Interviewer: The target is a DUF469 family protein from Colwellia, possibly one domain of it: MHSRKSRRLRKKLYLDEFAVMGVELDCNLTCKDESELATIMDDFFVYVDTLNLCVGGGGDLTSFAGFISSQERYGSVTESDISSISNWLKGQNIVAEFNMGKLVDANYGT

The starting binder is a nanobody, numbered sequentially along its chain: QVQLQESGGGLVQPGGSLRLSCAASGFGFRILNMGWFRQAPGKEREFVAASSTTTGTTNYADSVKGRFTISTDNAKNTVYLQMNSLNSGDTAVYYCAALLLTRDGSGNFTAYRYWGQGTQVTVSS

Co-folded model of the target and the binder:
């Protein structure tokens, strides 16, 4: 590896010290109807927003899969955020099980 | 496709009151939460108050509790901030913020915070 990109280019491309981290989430849900699904999803999105994070993904009555990242351009999800979200999910009766992945690069991760 | 229109800012004496309004317009989204942040010169933007459209729950920063009241008219997608007992520490640009939910045709969704342009509140002795 011989390429050394300038600081400006590394910042534009979210590389090295400008890399930002996110986390994958998979949940098993026990929603009985679409109303209950909408309620838990809305509550989850509001909670995640209080951490200055955002979430995108998809789901149905039995499952949700999503990706959580920071609302700040160069902010990252932290281990503390993962703990907070995990604790919130544990408190929800209609969340049967969930798995939060490891921190991954939000732009170049899978 | 979204606009947040703030109004109600201005100049007020210490101990006075102002009422801010923010109306959201557009389509292709649902509003999960509306609220207010503020930024004084040279300081970071800070949370003031928010109201959930799903539960009606309100939250306030400690610095404004008992003096500010947030309320909503969900039929009009409008949030209000009644600010009483104003002091010089309340001088700032006040930004309306809305937590928006959008969905694509495949059932995927994104929730994100959208910001208004801000309205100046100045408390001067």
């Amino acid at each position: 590896m011989h390429s050394r990109k300038s600081r400006r280019l590394r910042k534009k491309l979210y590389l090295d010290e400008f890399a930002v981290m996110g986390v994958e989430l998979d949940c098993n849900l026990t929603c009985k109807d679409e109303s209950e699904l909408a309620t838990i999803m809305d509550d989850f999105f509001v909670y995640v927003d209080t951490l200055n994070l955002c979430v995108g993904g998809g789901g149905d009555l039995t499952s949700f899969a999503g990706f959580i990242s920071s609302q700040e351009r160069y902010g990252s999800v932290t281990e503390s955020d993962i703990s907070s979200i995990s604790n919130w999910l544990k408190g929800q009766n209609i969340v049967a099980e969930f798995n939060m992945g490891k921190l991954v690069d939000a732009n170049y991760g899978t | 496709q979204v606009q947040l229109q703030e109004s109600g800012g201005g100049l007020v004496q210490p101990g006075g009151s102002l009422r801010l309004s923010c109306a959201a317009s557009g389509f292709g989204f649902r509003i999960l939460n509306m609220g207010w942040f503020r930024q004084a010169p040279g300081k970071e933007r800070e949370f003031v108050a928010a109201s959930s459209t799903t539960t009606g729950t309100t939250n306030y920063a400690d610095s404004v509790k008992g003096r500010f009241t947030i309320s909503t008219d969900n039929a009009k997608n409008t949030v209000y901030l009644q600010m009483n007992s104003l002091n010089s520490g309340d001088t700032a640009v006040y930004y309306c913020a809305a937590l928006l939910l959008t969905r694509d045709g495949s059932g995927n969704f994104t929730a994100y915070r959208y910001w208004g342009q801000g309205t100046q509140v100045t408390v001067s002795s």

Where do they meet?

Designer: Along a helix and neighbouring strand of the target. The binder's R30 pairs with target D42, while its L32, L99, L101, F109 and A111 surround target F45. Binder F109 and A111 make backbone hydrogen bonds to target G57 and V55, and binder R113 reaches target D49, N52 and Q71. Every structure and change in binding here is computed, not measured.

Interviewer: What does L99Q/L101I/R113T do to the binder?

Designer: Predicted binding is much weaker, with no reliable placement on the target. Both leucines lay against target F45, and R113 formed a salt bridge with target D49. Glutamine brings polarity to a greasy patch and threonine cannot replace the charge, so either could be responsible.

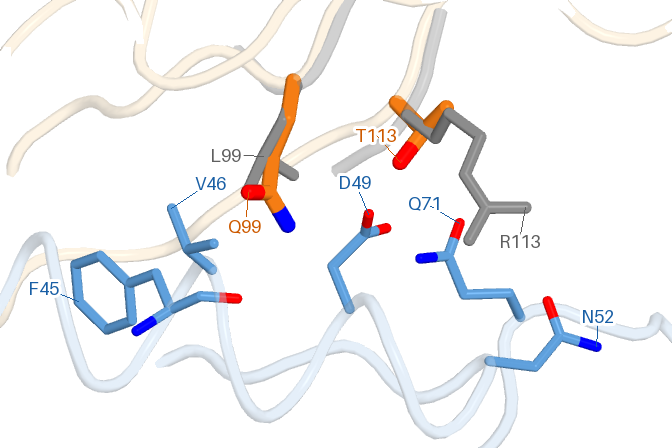
R113T and L99Q on the parent's pose near target F45, V46 and D49, with old side chains gray, new ones orange and target residues blue. These views use one predicted model apiece and draw its polar contacts as dashes; the description keeps to bonds found in a majority of the models.

Interviewer: And N33K/F109T/R113A?

Designer: This is predicted to be very harmful, and the pose becomes uncertain. Binder N33 only grazed the target, but F109 covered target F45, G57, G58 and F64. The mutant gives up that ring and the R113 salt bridge together.

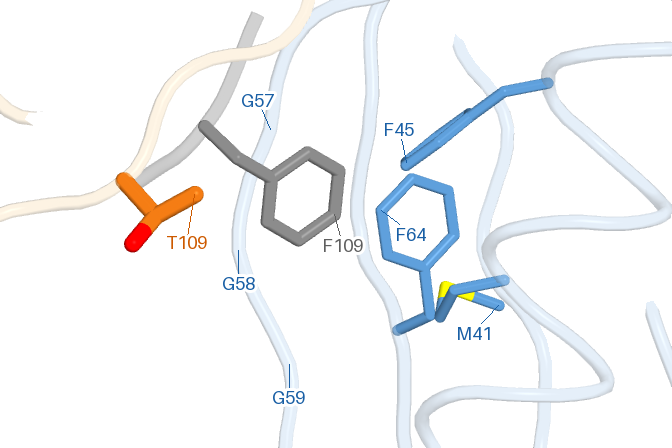
F109T on the parent's pose near target F45, G57, G58 and F64.

Interviewer: How about T54R/N108F/Y112R?

Designer: Predicted binding is much stronger, making this the parent sequence. In CDR2, T54 hardly reached the helix's aspartates, whereas R54 forms a salt bridge with target D43. In CDR3, F108 lies over target G56 and G57, where the lack of side chains plausibly makes room for a flat ring. R112 rests against target C54, while the tyrosine had no steady contact. The pose also shifts, so the credit cannot be divided.

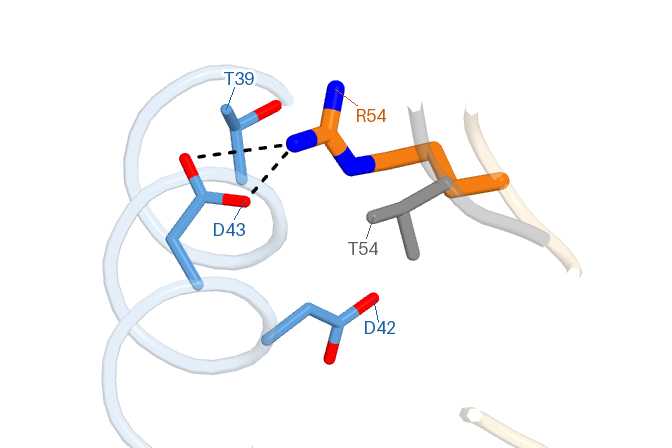
T54R beside target T39, D42 and D43.

Interviewer: What happens with L32N/A111Q/R112E?

Designer: The set is predicted to be very harmful, leaving no dependable pose. L32 and A111 both touched target F45, which polar replacements probably suit less well. E112 also puts negative charge near an acidic surface.

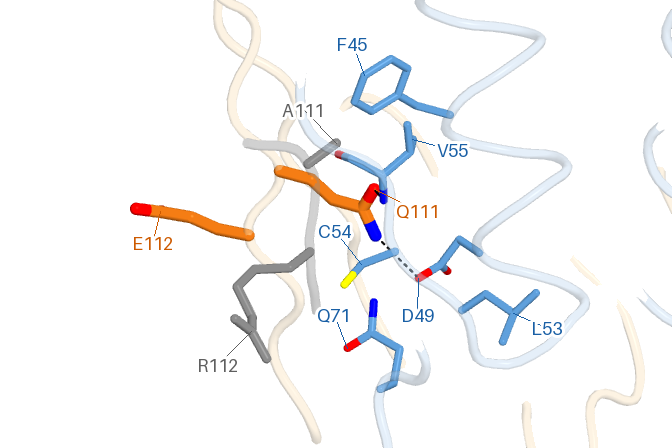
A111Q and R112E near target F45, C54 and V55.

Interviewer: And N33S/G105S/F109V?

Designer: Predicted binding is stronger, and this becomes the parent sequence. V109 gives up the ring's wider contacts but still touches target F45 and keeps the backbone bond to target G57, suggesting the ring is dispensable here. S33 brushes target D49 instead of V46, position 105 still has no steady contact, and binder R54 now also meets target T39. These contacts do not clearly explain the gain.

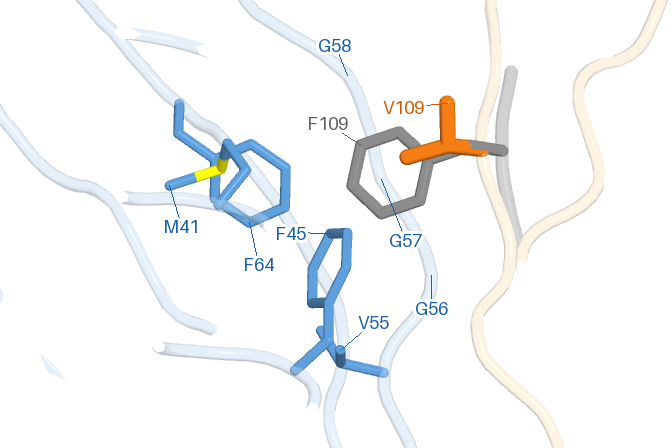
F109V near target F45, G57 and F64.

Interviewer: What about S52I/R103Y/T110L?

Designer: These mutations are predicted to be helpful, so they join the parent sequence. Binder S52 had no steady contact, while I52 nestles against target V46, a hydrophobic match that may explain the gain. Y103, like the arginine, makes no lasting contact, and L110 skims target V55 and G56 as threonine did. Binder V109 loses touch with target F45.

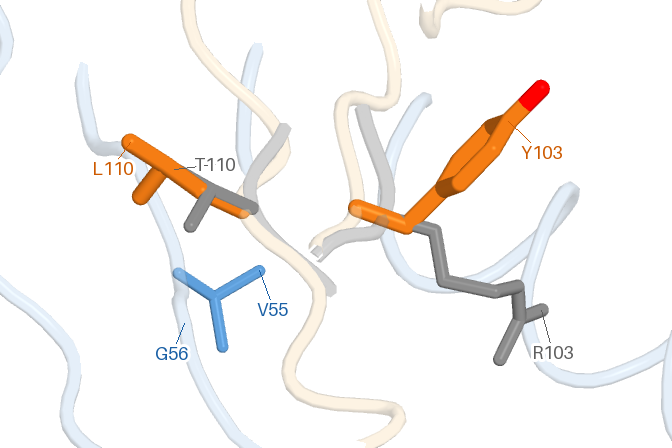
T110L and R103Y, shown with target V55 and G56.

Interviewer: How does L32Y/I52V/L99K fare?

Designer: Binding is predicted to be much weaker, and the binder has no clear placement. L32 sat against target D42 and F45, and both I52 and L99 against target V46. Tyrosine may crowd the helix, while lysine puts charge beside a hydrophobic residue.

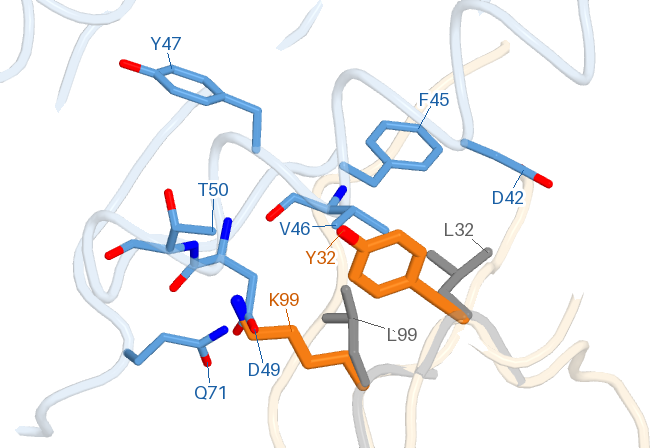
L32Y and L99K on the parent's pose near target D42, F45, V46 and D49.

Interviewer: And I52V/R54Q/R112S?

Designer: They are predicted to be very harmful. V52 still reaches target V46, but Q54 loses the salt bridge to target D43 and the contact with T39, and S112 only brushes target C54 and Q71. Losing the arginines is the likelier cause.

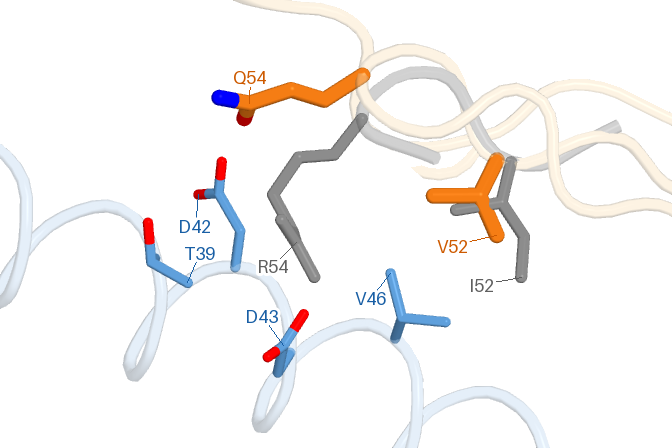
R54Q and I52V near target T39, D43 and V46.

Interviewer: What does L99R/L101V/R113K give?

Designer: Much weaker predicted binding, without a trustworthy pose. Lysine keeps the charge but lacks the branched polar tip of R113, which hydrogen-bonded to target D49 and N52. The mutant also replaces the leucines against target V46 and F45, so lysine cannot be judged alone.

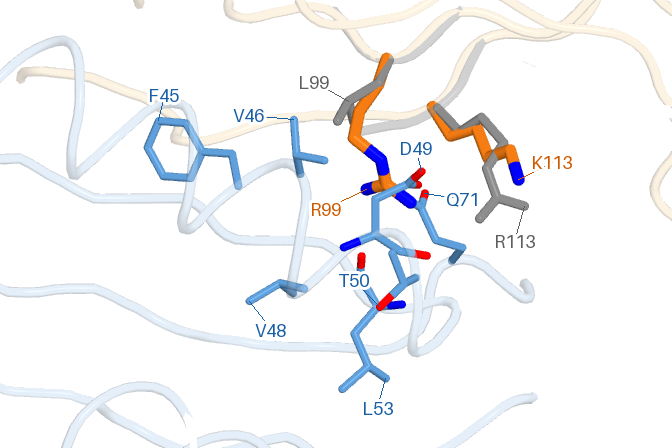
R113K and L99R on the parent's pose near target F45, V46 and D49.

Interviewer: And G107T/L110F/R113Y?

Designer: The prediction is that they are very harmful, and no pose is convincing. G107 and L110 touched the target strand only lightly. The clearest chemical loss is at 113, where tyrosine cannot form a salt bridge with target D49.

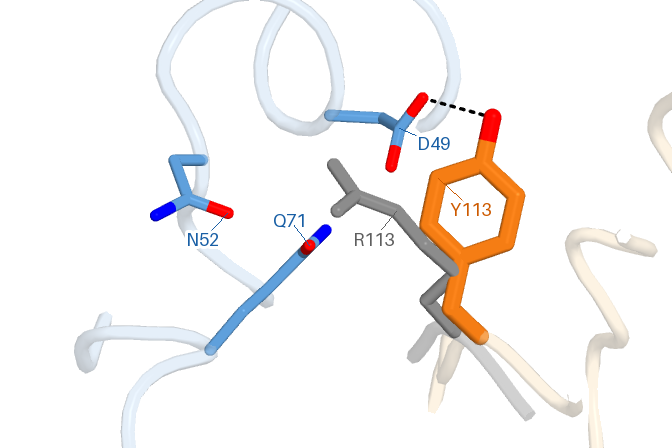
R113Y beside target D49, N52 and Q71.

Interviewer: What about L32Q/R54Y/A111I?

Designer: Predicted binding is far weaker, with the placement unresolved. Y54 has no charge for target D43, and Q32 makes a contact with target F45 polar. Isoleucine may be too bulky where A111 fitted beside that ring while bonding to the backbone of target V55.

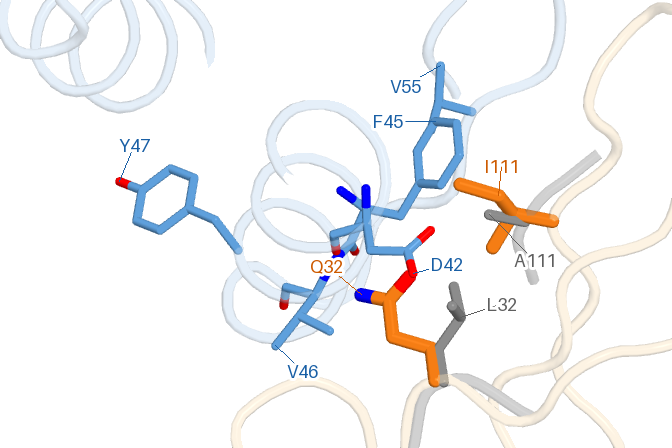
A111I and L32Q on the parent's pose near target D42, F45 and V55.

Interviewer: How does R54K/G107L/R112Q compare?

Designer: It is predicted to be very harmful. Q112 still meets target C54, and L107 grazes target G57 and G58 as glycine did. K54 hydrogen-bonds to target T39 but drops the salt bridge to D43, hinting that charge alone is not enough, though the other mutations may contribute.

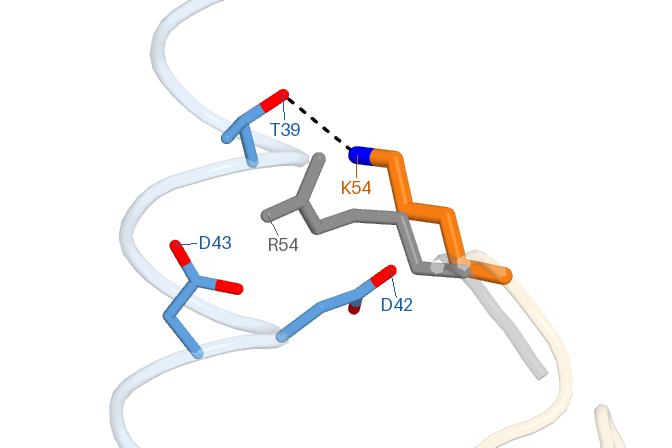
R54K beside target T39, D42 and D43.

Interviewer: And R30E/G107Y/V109N?

Designer: Here predicted binding is much weaker. E30 loses the salt bridge to target D42 and probably repels it, although binder R54 picks up that partner. Y107 makes no steady contact, while N109 keeps the backbone bond to target G57. Binder L32 and R113 also lose side-chain packing with target D42 and Q71, respectively.

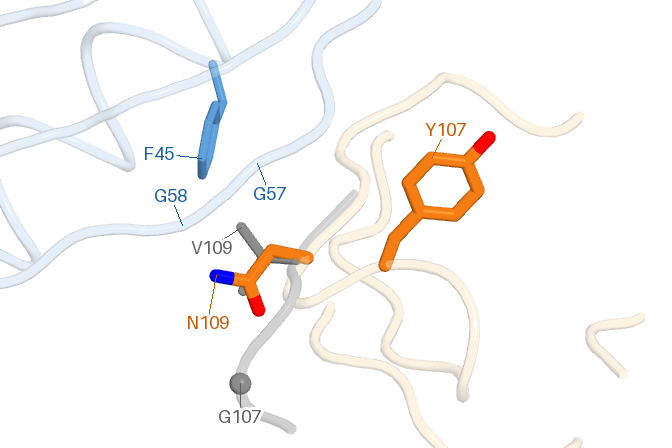
V109N and G107Y near target F45, G57 and G58.

Interviewer: What comes of L32F/F108I/R113V?

Designer: This mutant is predicted to be very harmful, with no settled pose. Isoleucine lacks the flat face F108 laid over target G56 and G57, valine cannot make the polar bonds of R113, and F32 may fit poorly against target F45.

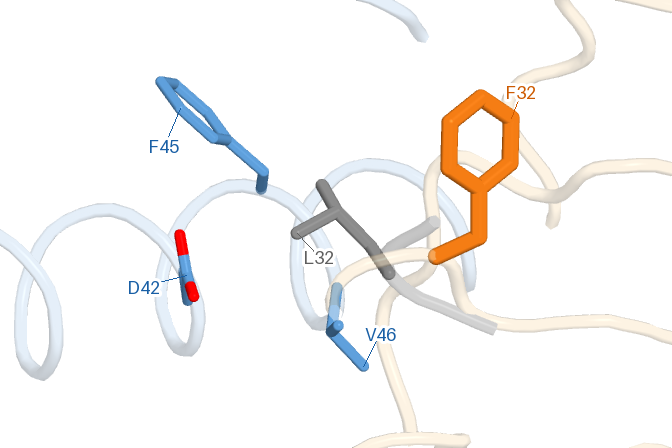
L32F on the parent's pose near target D42, F45 and V46.

Interviewer: And L32F/R54Y/G107Y?

Designer: Predicted binding is far weaker, and the pose is doubtful. R113 remains, but the charge that paired with target D43 is gone. The new rings also need more room than L32 took on the helix or G107 beside the strand.

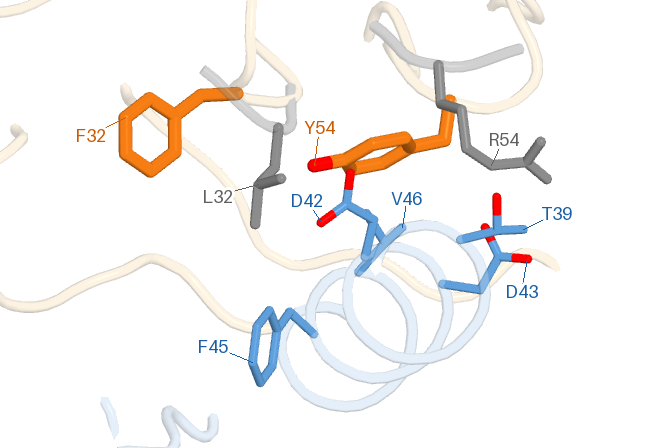
L32F and R54Y on the parent's pose near target D42, D43 and F45.

Interviewer: What about L99R/G107V/A111G?

Designer: The combination is predicted to be very harmful and cannot be placed reliably. Glycine removes the methyl group A111 offered target F45. L99 touched target D49 as well as V46, but a nearby acid does not necessarily make a leucine's place suitable for arginine.

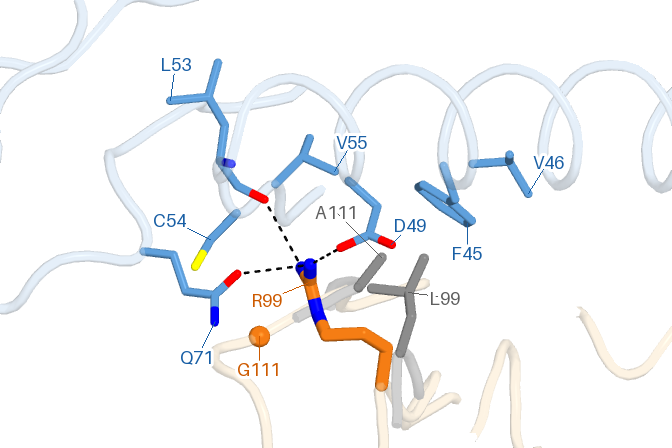
L99R and A111G near target F45, V46, D49 and V55.

Interviewer: And L32V/L99K/R112M?

Designer: Much weaker binding is predicted, with no credible pose. Valine shortens the reach of position 32 toward target F45, lysine replaces a hydrophobic partner of target V46, and methionine removes the charge beside target C54. Any of them could matter.

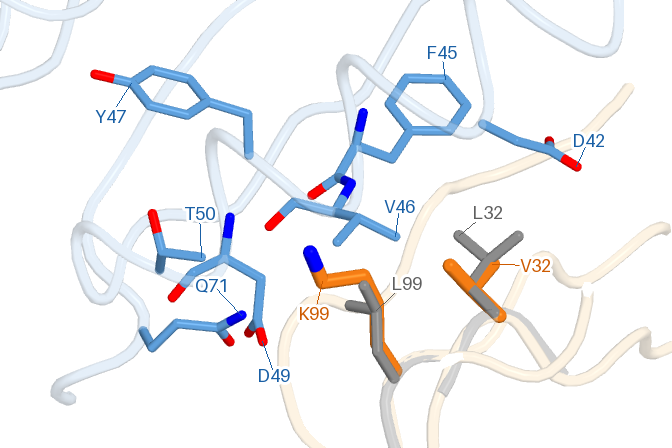
L99K and L32V on the parent's pose near target D42, F45, V46 and D49.

Interviewer: Which design comes out best?

Designer: The one combining T54R/N108F/Y112R, N33S/G105S/F109V and S52I/R103Y/T110L, with a confidently modelled interface and much stronger predicted binding than the start: QVQLQESGGGLVQPGGSLRLSCAASGFGFRILSMGWFRQAPGKEREFVAASITRTGTTNYADSVKGRFTISTDNAKNTVYLQMNSLNSGDTAVYYCAALLLTYDSSGFVLARRYWGQGTQVTVSS

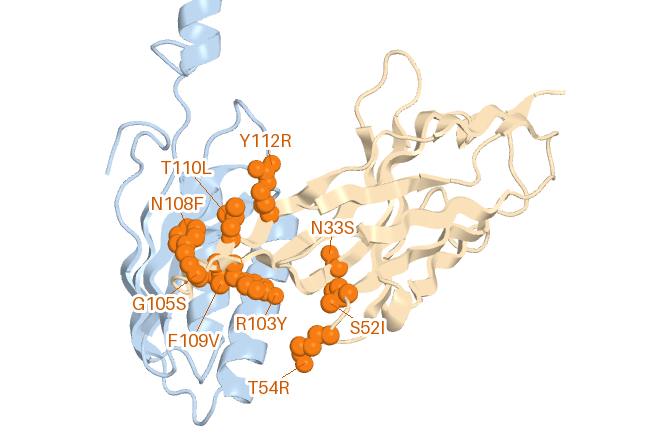
The final complex, with the target pale blue, the binder pale orange and side chains that differ from the start as orange spheres.

Interviewer: What does this target want from a binder?

Designer: Mutations always come in groups, so individual preferences are inferences. The predictions favor a hydrophobic centre, with binder L32, L101 and a small A111 against target F45, and I52 and L99 against target V46. Around it, they favor arginines at binder 30, 54 and 113 for target D42, D43 and D49, and at 112 beside target C54. Along the target strand, they favor the flat ring of binder F108 and backbone hydrogen bonds from positions 109 and 111, with valine sufficient at 109.

They argue against polar, charged or resized side chains in the centre, acids facing the target's aspartates, replacing those arginines even with lysine, and enlarging binder G107.